Client: The target is the DNA (cytosine-5-)-methyltransferase of Acidithiobacillus ferrivorans, possibly just one domain, and the binder is a 91-residue minibinder.

Target: MPVPIIDLFAGPGGLGEGFASLKDHKLQPFFEIGLSIEKDAVAHRTLTLRAVFRRLHGTNDVKHYYRYIRGEIDEASFRGVPAVASAFEHATTEARCLELGKSDEASIDREIRAALKGQETWVLIGGPPCQAYSLAGR

Starting design: RRYVELSSSGGGPGVLVVLQLSSDLDEEEIREIIEEAQRIGRRFARRMPPSRRDEVRELAREVVRRILSDDDDDDDDDDAQRAFIFDVPPD

Computed backbone of the complex, before any changes:
């Protein structure tokens, strides 16, 4: 079982992706992002696309992601592919656009608890965006 | 390069926290962010098995080192990210 990551102040997802990309000797992930939170809608769009890619990667359906970023299909066509629609469903559960401190704390706590899946070993990560991350926003 | 590890013993139970913070933050801002992470971490901290804890911490260090060493932003330390790795024990 991979170690869950709770990513507060996720930005576009760079730190979280650093953890998610680390593999064991069987090429299985050591870490899995269970929940990531970002208040900025532009950064959150990138964060979400990273989560979609992670779910499609290693499957035949990742070709639809590459066609989308190359501009060969539009977003509606991309999201219309069943495997991609499913990846977006998972990604929107994982990558949340909300502001800590202004959202209901009990609701966020329930989401964290669900993301941990009862595991005793987990990691909390976070990092406010630096100016480089802010400029990379779309 | 701008790596700071706060946990002293490495023997701390509970949740591991990894923060990547801009060097633009002053010490009061950094303290406030660390305290918030500790507050959240304490609510969900569980005792981490010792062998798993050491493995997870070393892997987290590797991730942080790779991220910080790839920063080639003009060699100026003022533009650097700072990373903090520490444990938050359960109550």

How does it sit?

Consultant: The binder's first strand pairs with the target's, making backbone hydrogen bonds to L124 and G126. Its first helix meets target L8, W122 and the helix bearing E105 and D109. Its second lies across target L15, F19, L22, F30 and F31. All structures and binding changes here are computed, not measured.

Client: The first swap is Q20K. Binder Q20 rests against target L15 and bonds to the backbone of G126. What happens?

Consultant: Predicted affinity decreases, and no reliable pose emerges. A positive charge may sit poorly beside the nonpolar L15.

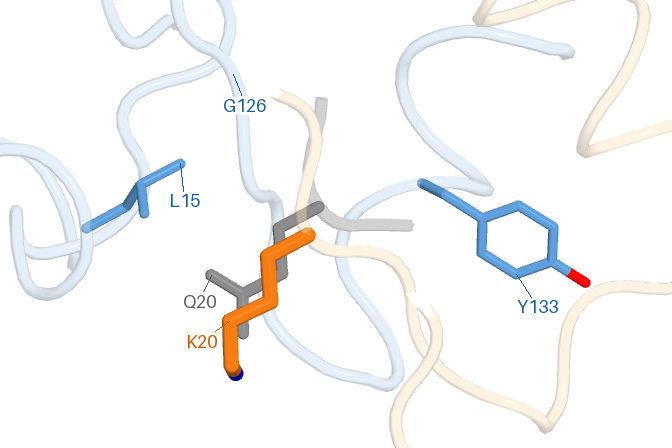
Q20K near target L15, G126 and Y133, with the old side chain gray, the new one orange and target residues blue. Here and below, any dashes link polar atoms that lie close in one sampled model; the text counts only contacts that most of the models share.

Client: What about P49G? That loop proline only grazes target E120 and T121.

Consultant: It is predicted to weaken binding greatly, leaving the pose uncertain. Such light contact hardly explains that; perhaps the loop needs proline's stiffness.

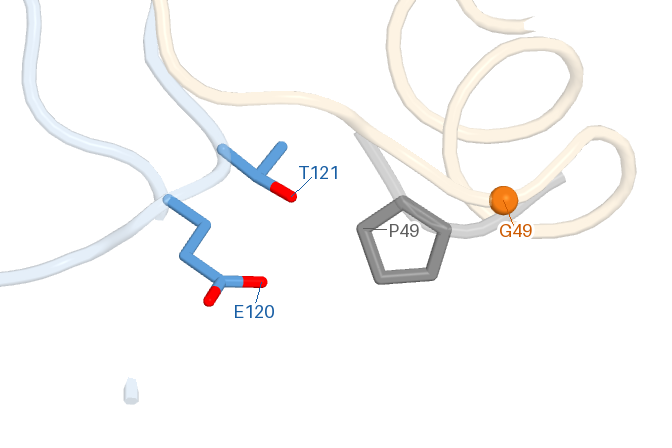
P49G overlaid on the earlier pose, beside target E120 and T121.

Client: And E55P, in the second helix, where the glutamate brushes target F30?

Consultant: Predicted affinity decreases sharply, with no dependable placement. Proline lacks the backbone NH that helical hydrogen bonds use, so it probably distorts the helix.

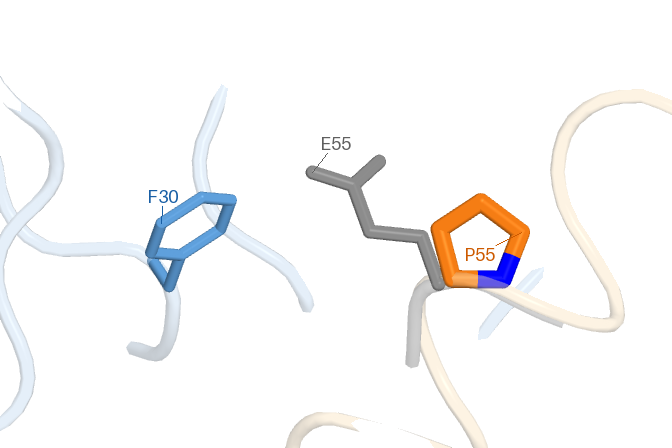
E55P beside target F30.

Client: Binder R43, in the first helix, forms salt bridges with target E105 and D109. How does R43Y fare?

Consultant: A large decrease in affinity is predicted, and the docking becomes doubtful. Tyrosine is long but neutral, so the likely cost is the lost charge pairing.

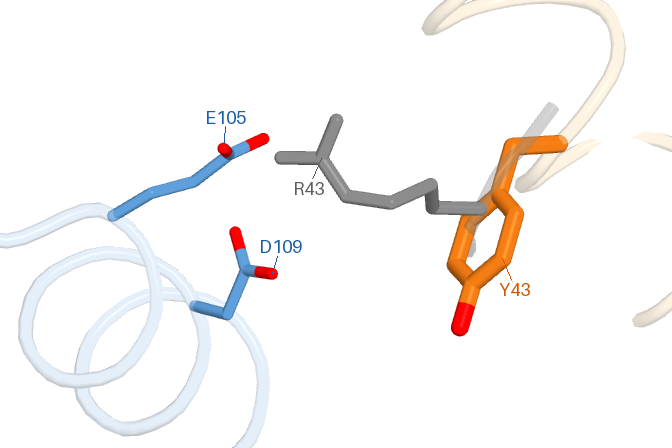
R43Y overlaid on the earlier pose, with target E105 and D109.

Client: L19I changes a strand residue that lies against target G126. What follows?

Consultant: The swap is predicted to weaken binding severely, with no trustworthy pose. Isoleucine usually suits strands, so the reason is unclear, though its branch near the backbone may fit badly here.

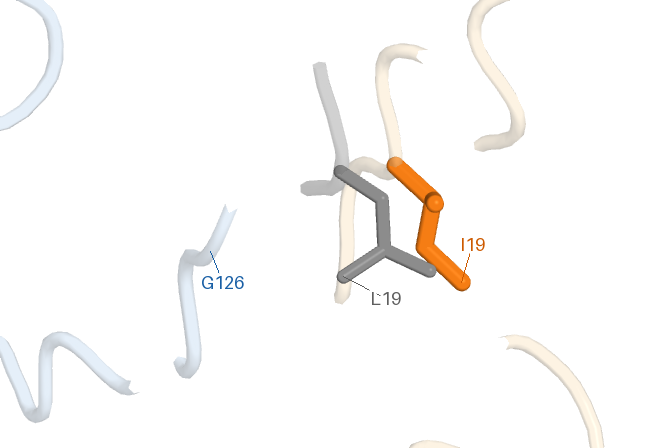
L19I overlaid on the earlier pose, next to target G126.

Client: How about R43S, at the arginine paired with target E105 and D109?

Consultant: Predicted affinity decreases steeply, and the binder has no settled position. A small side chain fails as a large one does, which suggests the missing charge matters.

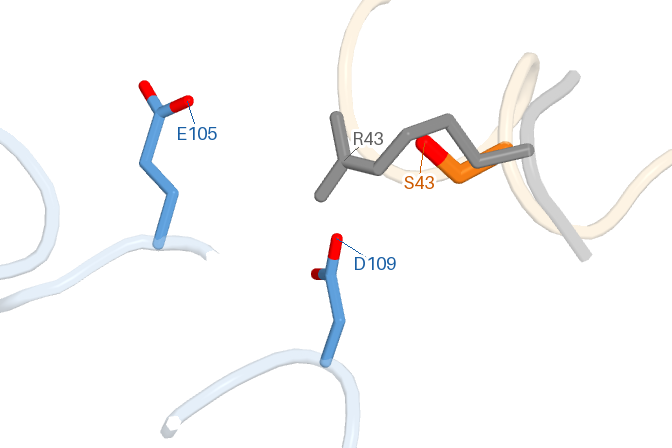
R43S with target E105 and D109.

Client: In the second helix, L59 contacts target L22, F30 and F31. What does L59I do?

Consultant: It is predicted to weaken binding substantially, and the arrangement is unresolved. The size is unchanged, so shape is the suspect: branching next to the backbone suits helices less well and could crowd the target's rings.

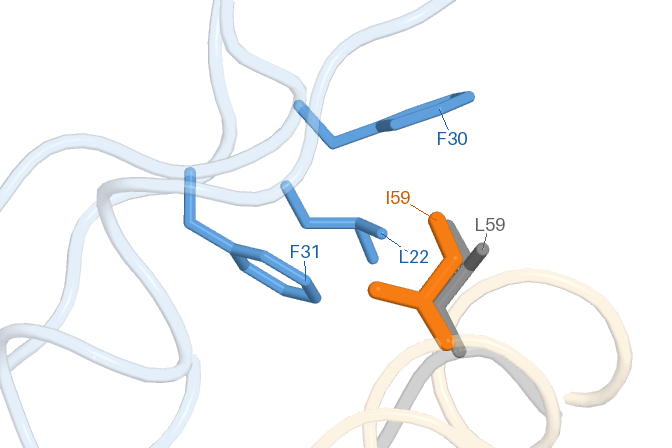
L59I overlaid on the earlier pose, among target L22, F30 and F31.

Client: Take F44D. This first-helix phenylalanine nestles among target D109, I112, R113 and W122, and makes a backbone hydrogen bond to W122.

Consultant: Predicted affinity decreases greatly, without a credible pose. Aspartate would probably leave a partly greasy pocket unfilled while bringing negative charge near D109.

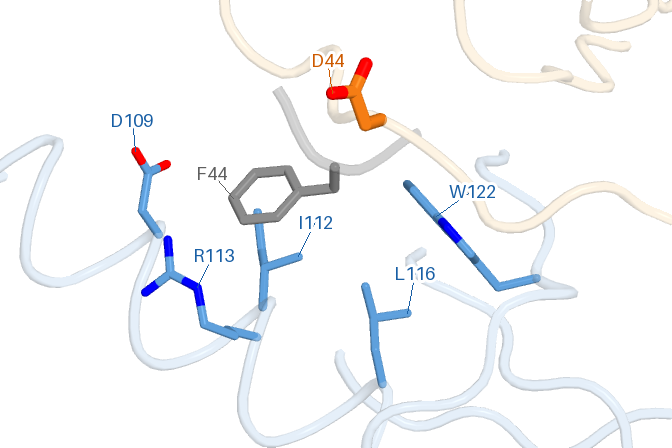
F44D overlaid on the earlier pose, with target D109, I112, R113, L116 and W122.

Client: On the same helix, G41 has only faint contact with target W122 and L124. What of G41K?

Consultant: Binding is predicted to weaken markedly, and no convincing complex forms. There may be no room for a long, charged side chain against those hydrophobic residues.

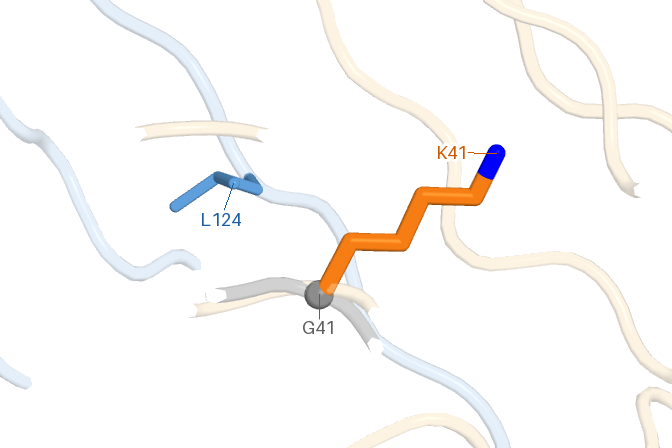
G41K beside target L124.

Client: Binder R52, in the second helix, leans on target T121. And R52T?

Consultant: Predicted affinity is essentially unchanged, so the starting design remains the current lead. Threonine still meets T121, suggesting that this contact needs neither arginine's length nor its charge.

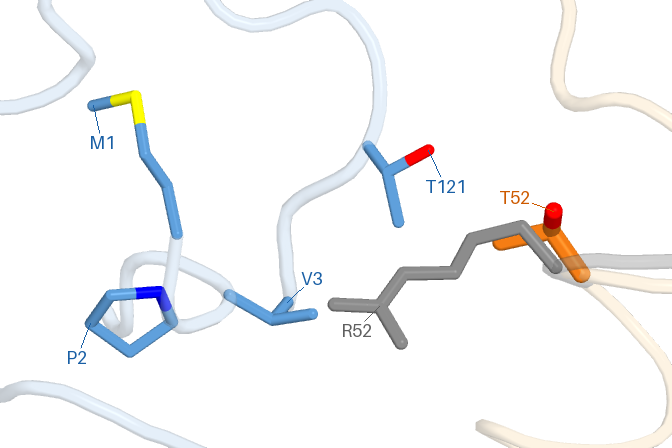
R52T with target M1, P2, V3 and T121.

Client: Further along that helix, A60 sits against target F19. What comes of A60P?

Consultant: A major decrease in affinity is predicted, with the pose in doubt. Proline probably kinks the helix where it needs to lie against the target.

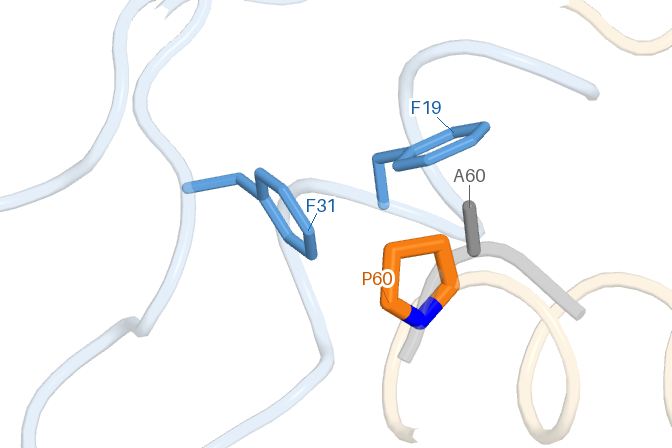
A60P overlaid on the earlier pose, near target F19 and F31.

Client: What about L21Q? That strand leucine just skims target G127 and P128.

Consultant: It is predicted to weaken binding heavily, leaving no clear docking. The contacts say little about why; leucine may help hold the binder's own fold together.

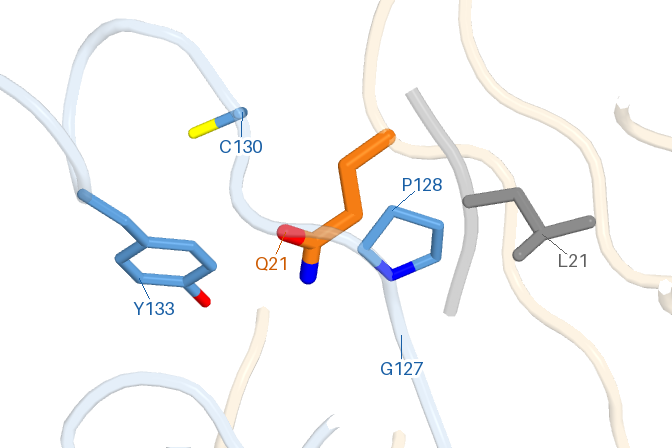
L21Q overlaid on the earlier pose, with target G127, P128, C130 and Y133.

Client: Binder V18 touches target F19 and bonds to the backbone of L124 and G126. How does V18T do?

Consultant: Predicted affinity decreases drastically, and the placement is unreliable. Threonine has nearly valine's shape, so the likely trouble is burying a hydroxyl in hydrophobic surroundings.

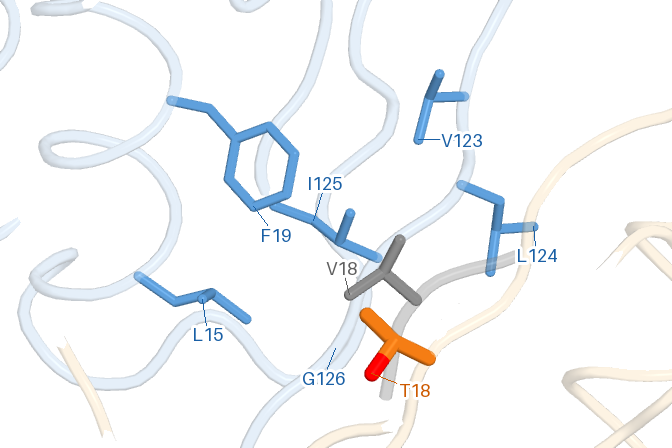
V18T among target L15, F19, V123, L124, I125 and G126.

Client: And L59A, at the leucine facing target L22, F30 and F31?

Consultant: Predicted affinity increases greatly, making this the current lead. Alanine keeps F30 and F31 but gives up L22, while binder E55 and V56 now press against F30. A small, helix-friendly residue may let the helix settle closer, which neither leucine nor the equally bulky isoleucine would allow.

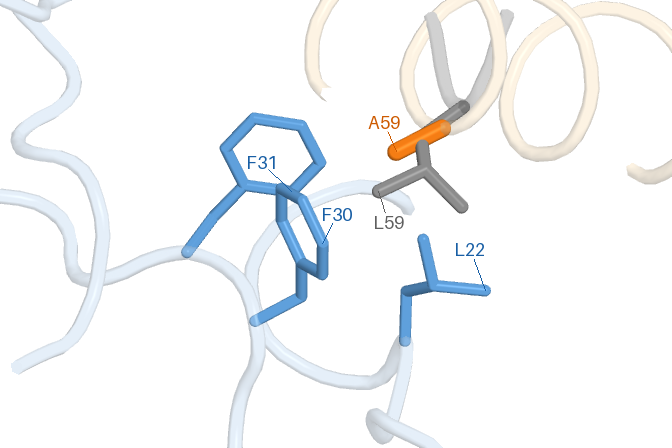
L59A with target L22, F30 and F31.

Client: With L59A in place, binder R43 forms a salt bridge with target D109. What does R43N bring?

Consultant: It is predicted to weaken binding sharply, with no firm pose, so the current lead keeps its arginine. Asparagine can hydrogen-bond, but like tyrosine and serine it is neutral, again pointing to charge.

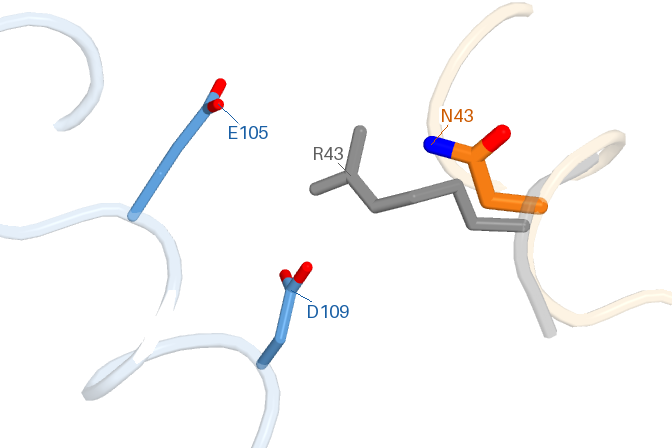
R43N overlaid on the earlier pose, with target E105 and D109.

Client: In the first helix, E36 makes glancing contact with target F9 and L100. How does E36L fare?

Consultant: The swap is predicted to strengthen binding and joins L59A in the current lead. Leucine now rests properly against F9, whose aromatic ring probably prefers a nonpolar neighbor to a carboxylate.

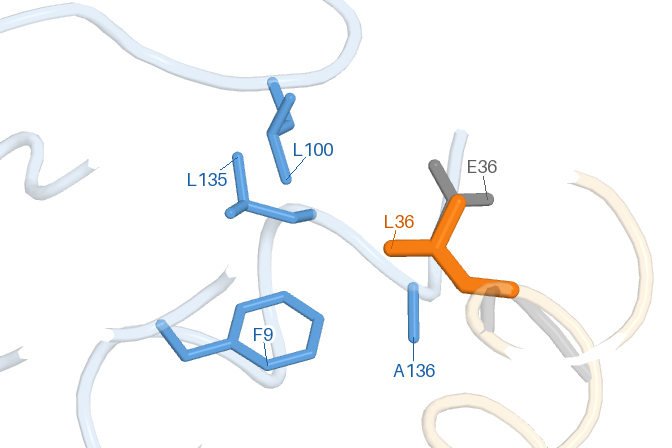
E36L with target F9, L100, L135 and A136.

Client: Which design comes out best overall?

Consultant: E36L+L59A, which is predicted to bind far more strongly than the start and has a confidently modelled interface.

Final design: RRYVELSSSGGGPGVLVVLQLSSDLDEEEIREIIELAQRIGRRFARRMPPSRRDEVREAAREVVRRILSDDDDDDDDDDAQRAFIFDVPPD

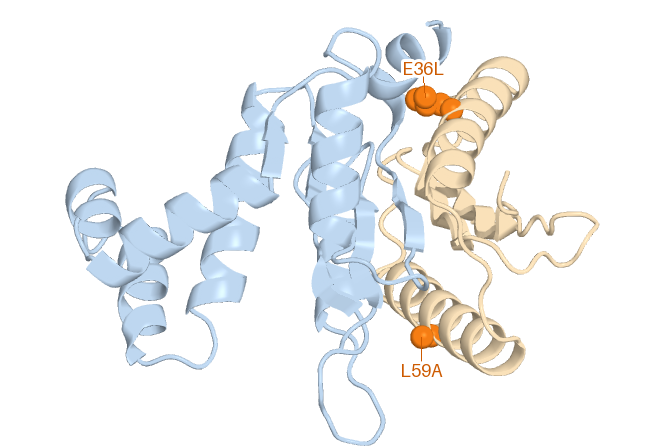
The whole final complex, with the target pale blue, the binder pale orange and side chains that differ from the start as orange spheres.

Client: So what does this target want from a binder?

Consultant: The predictions favor a strand paired with target L124 and G126, supported by two intact helices. Along the binder's strand, they favor valine at 18, leucine at 19 and 21, and glutamine over lysine at 20.

In the first helix, they favor leucine at 36 against target F9, glycine over lysine at 41, arginine at 43 facing target E105 and D109, and phenylalanine at 44 beside target I112 and W122. In the second, they favor alanines at 59 and 60 against target F30, F31 and F19, while 52 accepts arginine or threonine.

They argue against prolines at 55 or 60, glycine replacing the loop proline at 49, bulk at 59, a neutral residue at 43, and polar replacements for the binder's hydrophobic V18, L21 and F44.